A nanobody against the chemotaxis protein CheX

The target was CheX from Breoghania, possibly just one domain of it: MLIINLPEHLDIEAASDLKATLTAEDGGDRAVCVNAQQVSRVGTACIQVLLSAGRSLSTEGRTFTINAPSPAFLAACADLGLVEELQRWSTD

The starting binder was a 122-residue nanobody: QVQLVETGGGLVQAGGSLRLSCAASGNTSSINVMGWYRQAPGKQRELVAAISRGGITYYADSVQGRFTISRDNAKNAVYLQMNSLTPEDTAVYFCNAIATRRGGGGGPEAYWGQGTQVTVSS

This is the structural model for those sequences.
Amino acid sequence: MLIINLPEHLDIEAASDLKATLTAEDGGDRAVCVNAQQVSRVGTACIQVLLSAGRSLSTEGRTFTINAPSPAFLAACADLGLVEELQRWSTD
Amino acid sequence: QVQLVETGGGLVQAGGSLRLSCAASGNTSSINVMGWYRQAPGKQRELVAAISRGGITYYADSVQGRFTISRDNAKNAVYLQMNSLTPEDTAVYFCNAIATRRGGGGGPEAYWGQGTQVTVSS
Repeated sequence: MLIINLPEHLDIEAASDLKATLTAEDGGDRAVCVNAQQVSRVGTACIQVLLSAGRSLSTEGRTFTINAPSPAFLAACADLGLVEELQRWSTD
Repeated sequence: QVQLVETGGGLVQAGGSLRLSCAASGNTSSINVMGWYRQAPGKQRELVAAISRGGITYYADSVQGRFTISRDNAKNAVYLQMNSLTPEDTAVYFCNAIATRRGGGGGPEAYWGQGTQVTVSS
């Protein structure tokens, strides 16, 4: 399992780095767990990159989980109408 | 191009600690992520830890809580503090950098160090 820890400020450059890392990752069926408890500022593009990565991993049959999303992370998801999708990954 | 130089490997008793360092030189402005992979004899190389320019950290679950990765952007260096080492951590550790070319359509490009041996004895 790969553990990803999101920083306090998650900007568009961080989102690009995340996408590049997940694309280059050579782990096969490795599950991915994202810890989001420290996030205090997150841009809309970052949420979209994370959810796009989650959908891609799910299509490949890999587990994708978002742990302990912060209030700021939840608020950003709510602004995009994505709370139900977030809850789908955060409960398992 | 990018060159990576690792230091800090060696022999340590179980329960001990080591600190690995890796410095990048050359065209370092394109580096997005730096980190460490390891390879034990007869096993595939696996990601141990990595850190992005923006502070995202990545850990294998087997090292989470024991290893800490950090980055000095001014020096283009990455450090791996390895605590509570066990014999299962014995491997060659490779510094890695992932770069994305500006304006190019190609995927990320990976650079590798020569590797440093870490041996944990019981």

Residues are numbered sequentially along each chain, without an antibody scheme. The site comprised the target's N-terminal strand, a loop carrying P7 and L10, and a helix including A14, D17 and T21. The binder's CDR2 lay along the strand, pairing backbone to backbone, while its neighbouring D61 paired with the target's M1 and packed against M1 and I3. All structures and outcomes here were computed by structure prediction, and none was measured.

The first step changed I to S at position 56, in CDR2, where the isoleucine packed against the target's P7, L10 and A14. The predicted verdict was a loss. The model could no longer place the binder with confidence, probably because a small hydroxyl side chain left that nonpolar patch uncovered. The starting design remained the running best.

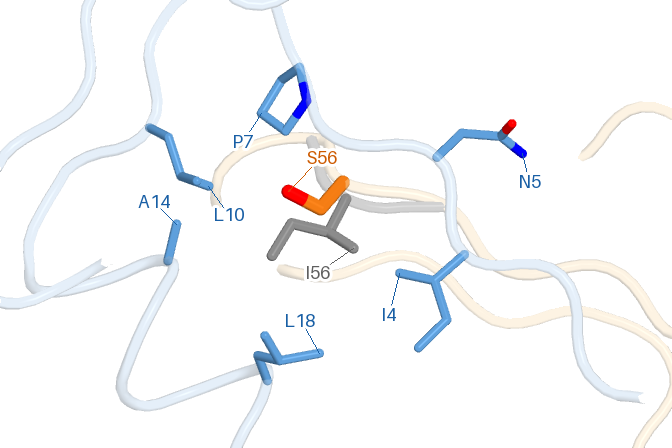
I to S at position 56, overlaid on the earlier pose near the target's P7, L10 and A14, with the old side chain gray, the new one orange and target residues blue. Only one of the repeated predictions is pictured each time, with dashes for its possible hydrogen bonds; the text counts only contacts that most of the models share.

Next came T to E at position 100, a CDR3 residue with no steady target contact. With this mutation engineered in, the target was predicted to find the binder a looser partner. No reliable pose emerged, and the contacts did not explain why. The threonine stayed.

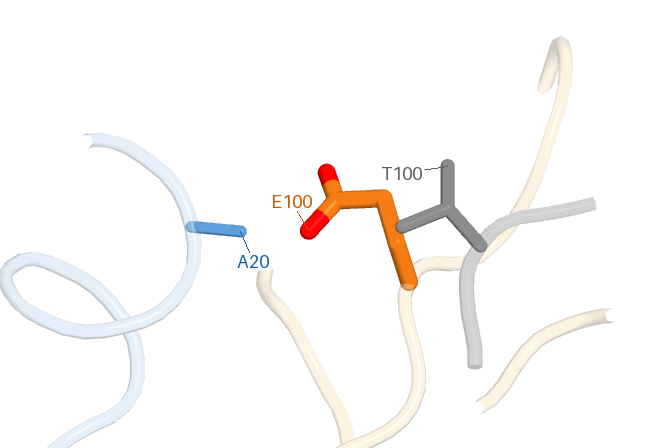
T to E at position 100, with the target's A20.

The third step put Y to H at position 58, in CDR2. The tyrosine bridged strand and helix, lying on the target's L2, I4, L18 and T21. On this prediction, the mutation would make binding much weaker. The pose became uncertain, and the variant was dropped. Histidine is shorter and more polar, and presumably covered this hydrophobic surface poorly.

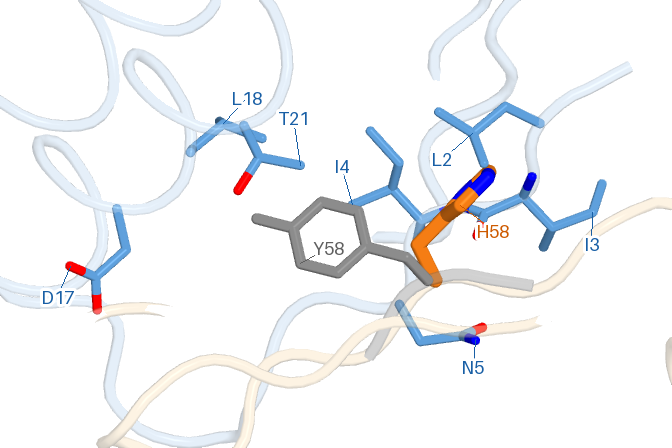
Y to H at position 58, overlaid on the earlier pose beside the target's L2, I4, L18 and T21.

Two CDR2 mutations followed together, I to V at position 56 and Y to Q at position 59. The isoleucine sat on the target's P7, L10 and A14, and the tyrosine's backbone hydrogen-bonded to that of the target's I3. This variant was predicted to bind far worse, with no dependable pose, and was discarded. Valine may have fallen short of the patch, or glutamine may have supported the strand less well; the pair could not be separated.

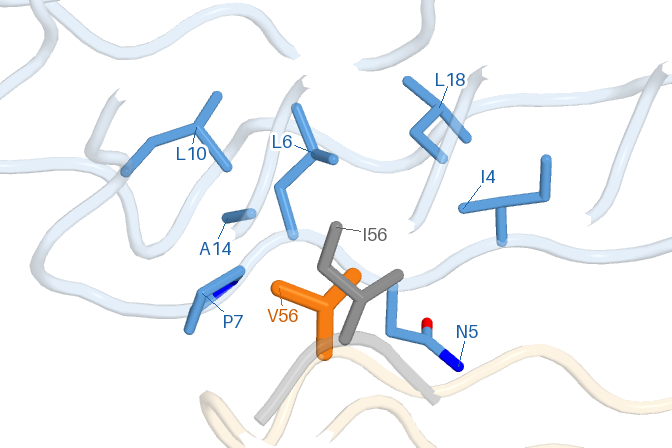
I to V at position 56, overlaid on the earlier pose near the target's P7, L10 and A14.

The fifth step was T to P at position 57, in CDR2, where the threonine held the target's N5 through backbone pairing and a further hydrogen bond. The computed verdict was a heavy loss, and the threonine was retained. The binder found no settled position. Proline has neither an amide hydrogen nor a hydroxyl, and probably disrupted the strand pairing.

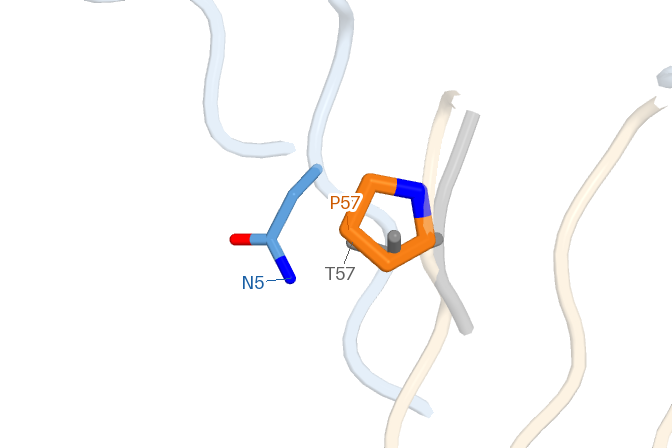
T to P at position 57, overlaid on the earlier pose beside the target's N5.

Then came S to A at position 52, a CDR2 residue resting on the target's D17, together with Y to R at position 58, replacing the ring on the target's L2, I4, L18 and T21. The target was predicted to find this an essentially unchanged partner, so the running best stood. The alanine still touched D17. The arginine packed on I4 and T21, hydrogen-bonded to the backbone of T21 and A24, and formed a salt bridge with the target's D26. The binder's V33 and Y37 also reached the target's A20 and E25, respectively. New polar contacts may have roughly repaid the lost packing.

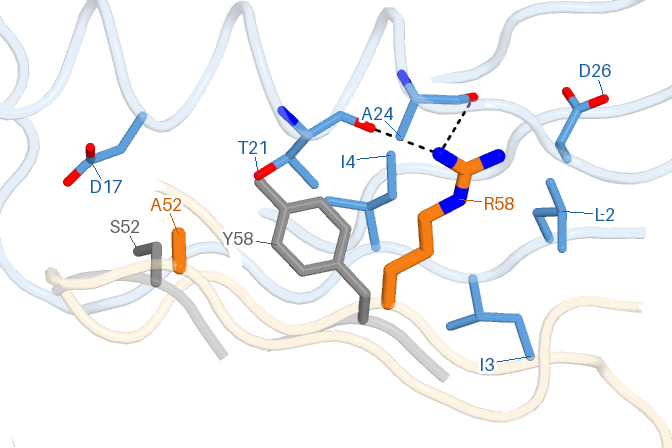
Y to R at position 58 and S to A at position 52, with the target's I4, D17, T21, A24 and D26.

The seventh step combined S to V at position 52, Y to V at position 59 and P to E at position 108. The serine touched the target's D17, the tyrosine paired with its I3, and the CDR3 proline grazed its A20 and A24. By the prediction, these would weaken binding greatly, and none was kept. With three mutations and no trustworthy pose, the cause could not be assigned.

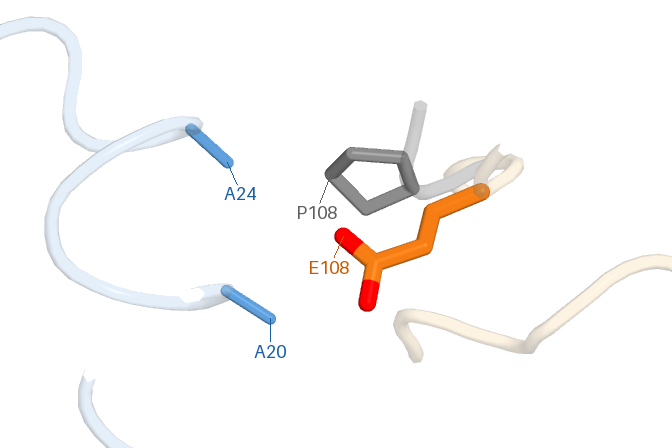
P to E at position 108, overlaid on the earlier pose near the target's A20 and A24.

Y to F at position 59 was then tried alone, again at the residue paired with the target's I3. The modelled interface bound about as well as before, and the tyrosine was left in place. The backbone hydrogen bond survived, although the binder's D61 stopped packing on I3. The hydroxyl appeared dispensable, as suits a contact made through the main chain.

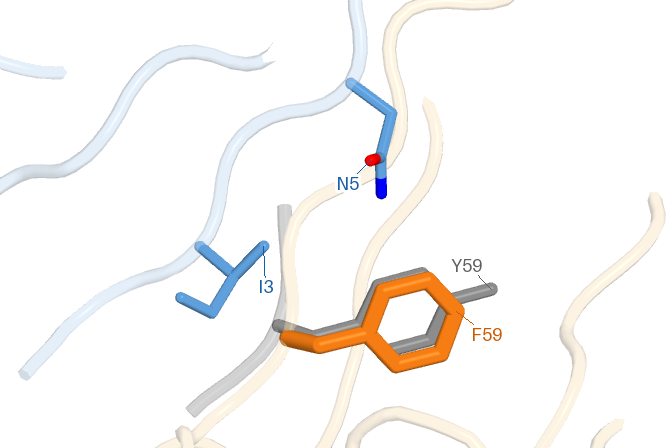
Y to F at position 59, with the target's I3 and N5.

The ninth step joined S to R at position 52, against the target's D17, with Y to F at position 59, opposite its I3. The prediction came out as a loss, with no convincing pose, and neither mutation went forward. Since phenylalanine alone had been neutral, the arginine was the likely cause. Its charge complemented D17, but there may have been too little room for it.

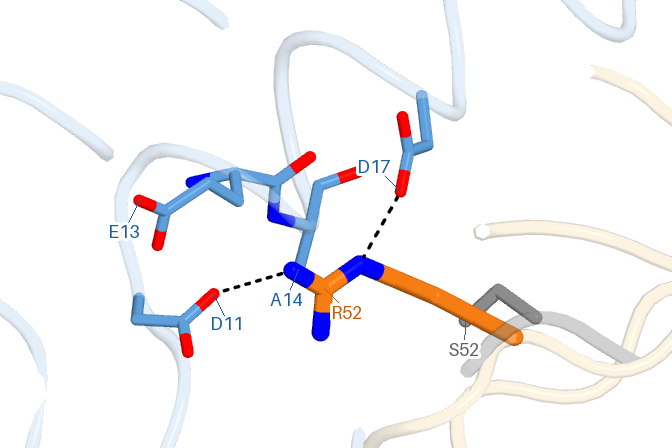
S to R at position 52, with the target's D11, E13, A14 and D17.

Next was G to L at position 55, a CDR2 glycine that only brushed the target's N5 and P7. Built into the binder, this was expected to make it a looser partner, and the glycine stayed. The placement became unreliable. Glycine allows turn geometries that leucine resists, so the cost may have lain in the shape of the loop.

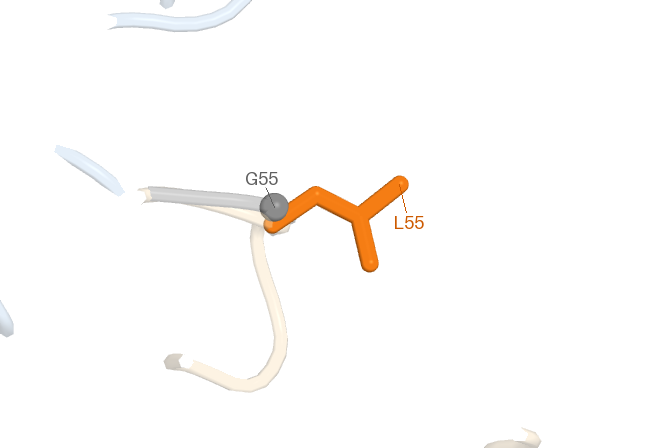
G to L at position 55, with no target residue close enough to be drawn.

The eleventh step made three mutations: N to L at position 32, Y to R at position 58 and T to E at position 100. The CDR1 asparagine hydrogen-bonded to the target's D17, the tyrosine covered its L2, I4, L18 and T21, and the threonine had no steady partner. On this prediction, binding would be much stronger, and the variant became the running best with all three carried forward.

The leucine packed on the target's S16 and A20, and the glutamate barely reached S16. The arginine repeated its earlier contacts, including the D26 salt bridge, though it lay near the target's like-charged R62. The binder's V33 and Y37 again picked up A20 and E25. Nonpolar packing by leucine on the helix was an attractive explanation, since the other two mutations had brought no gain in earlier variants, but it was never tested alone.

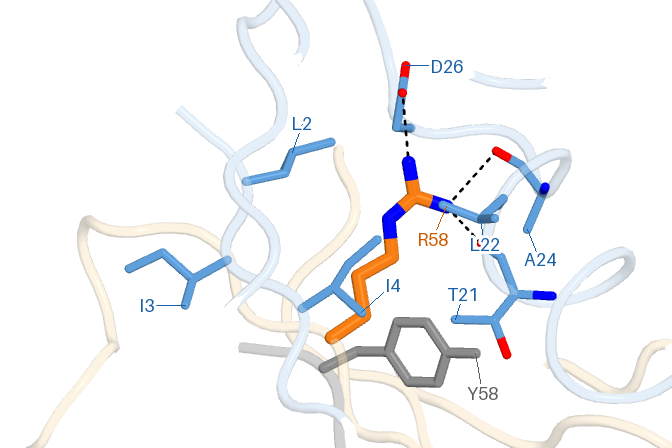
Y to R at position 58, with the target's I4, T21, A24 and D26.

Then A to H at position 110 altered a CDR3 residue that made no lasting target contact. This variant was predicted to bind worse and was set aside. The histidine found no partner either, and the binder's D61 lost its packing on the target's I3. The contacts offered no clear link between that change and the mutation.

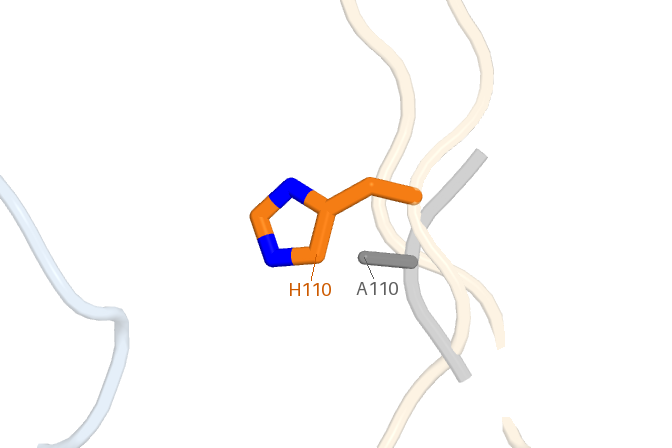
A to H at position 110, with no target residue close enough to be drawn.

The thirteenth step paired I to D at position 56 with T to H at position 57. By now the isoleucine touched the target's P7, L10, D17, L18 and T21, while the threonine still held its N5. The computed verdict was a large loss, without a credible pose, and the running best was unchanged. A carboxylate on a nonpolar patch beside the acidic D17 was a plausible cause, though the histidine may have contributed.

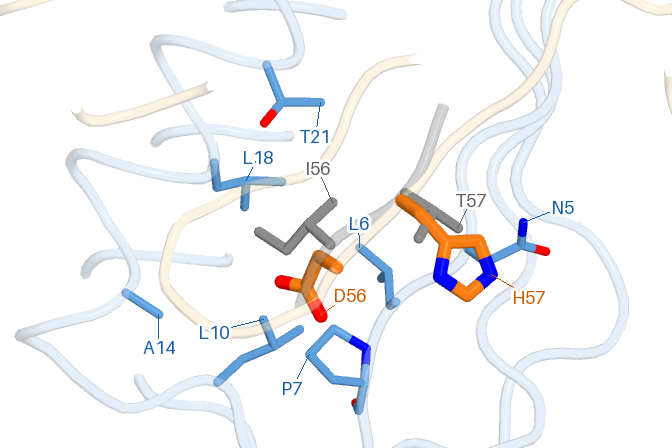
I to D at position 56 and T to H at position 57, overlaid on the earlier pose near the target's N5, P7, L10, L18 and T21.

V to S at position 33 followed, in CDR1, where the valine packed on the target's A20. The target was expected to find this much the same partner, so the valine remained. The serine made no steady contact, and the binder's L32 also left A20. However, the binder's S52 gained a hydrogen bond to D17 and its Y37 moved from E25 to D26, which perhaps compensated.

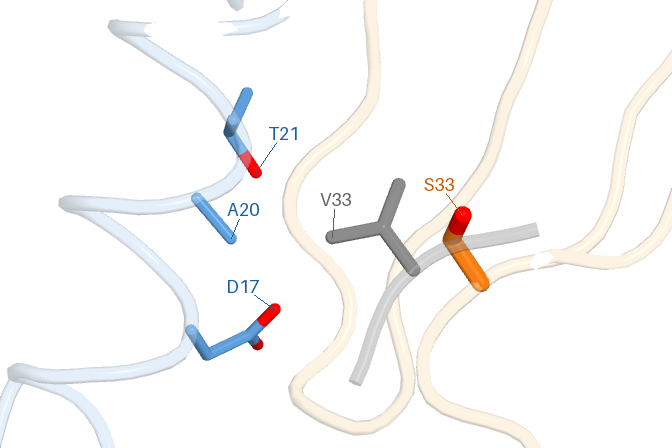
V to S at position 33, with the target's D17, A20 and T21.

The fifteenth step combined G to S at position 54, whose backbone in CDR2 hydrogen-bonded to the target's D17, with A to H at position 110, which had no steady contact. The prediction was for stronger binding, and both entered the new running best. The serine kept the backbone bond, added another hydrogen bond to D17 and packed on the target's A14. The binder's S52 also bonded to D17, while its R53 lost a salt bridge there. Histidine still had no steady partner and had been unfavorable alone, so the gain most likely came from the serine's hydroxyl meeting the carboxylate.

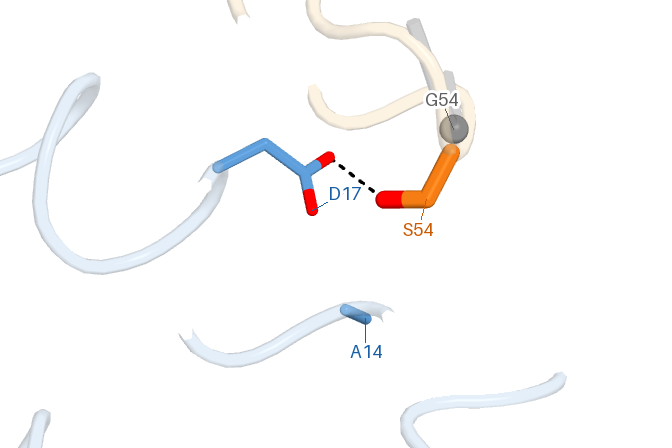
G to S at position 54, with the target's A14 and D17.

Then came R to M at position 58. The arginine packed on the target's I4 and T21, bonded to the backbone of T21 and A24, and sat by both D26 and R62. For this variant the interface was predicted to bind better, and it became the running best. Methionine gave up the polar contacts but kept I4 and T21 and regained L2. Elsewhere, the binder's Y37 and I98 engaged the target's A24, and its L47 hydrogen-bonded to E25. A long, uncharged side chain probably suited the nonpolar surface while escaping repulsion from R62.

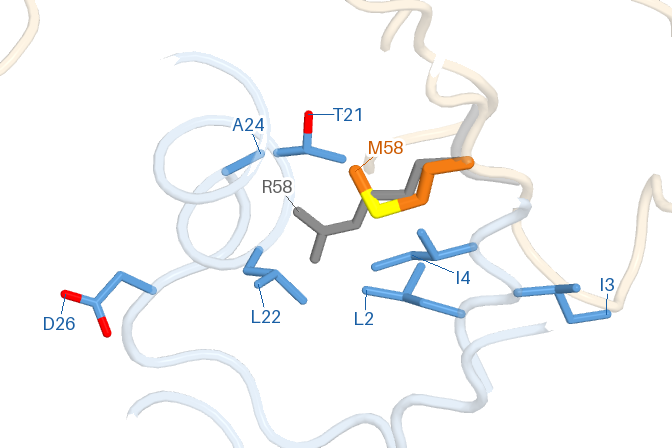
R to M at position 58, with the target's L2, I4, T21 and D26.

That variant was the best overall, with a confidently modelled interface and much stronger predicted binding than the start. It carried L32, S54, M58, E100 and H110 as its mutations, and read: QVQLVETGGGLVQAGGSLRLSCAASGNTSSILVMGWYRQAPGKQRELVAAISRSGITMYADSVQGRFTISRDNAKNAVYLQMNSLTPEDTAVYFCNAIAERRGGGGGPEHYWGQGTQVTVSS

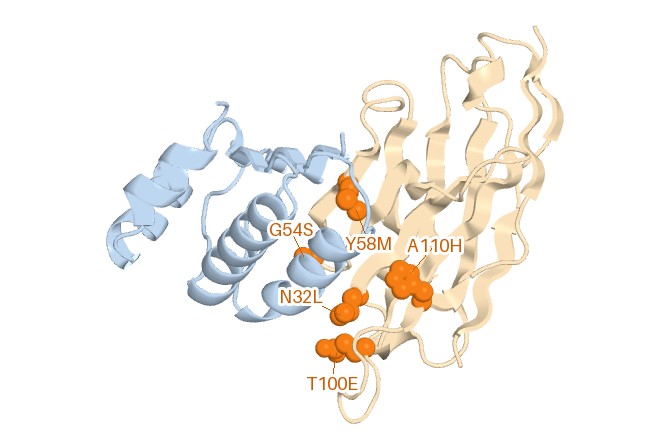
The whole final complex, with the target pale blue, the binder pale orange and the side chains that differ from the start as orange spheres.

For this target, the predictions favor a binder that pairs with the N-terminal strand, using T57, an aromatic residue at 59 and D61 to meet the target's N5, I3 and M1. Binder position 56 does best with isoleucine over the target's P7, L10 and L18, and position 58 with a long side chain, preferably methionine, over its L2, I4 and T21. Around the target's D17, they favor a small residue at binder position 52 and serine at 54. Leucine at 32 plausibly helps on the target's S16 and A20. The framework adds contacts beyond the helix, including a salt bridge from the binder's E46 to the target's R30, while CDR3 contributes little directly. The predictions argue against proline at binder position 57, small polar or acidic residues at 56, histidine at 58, and bulk at 52 or 55.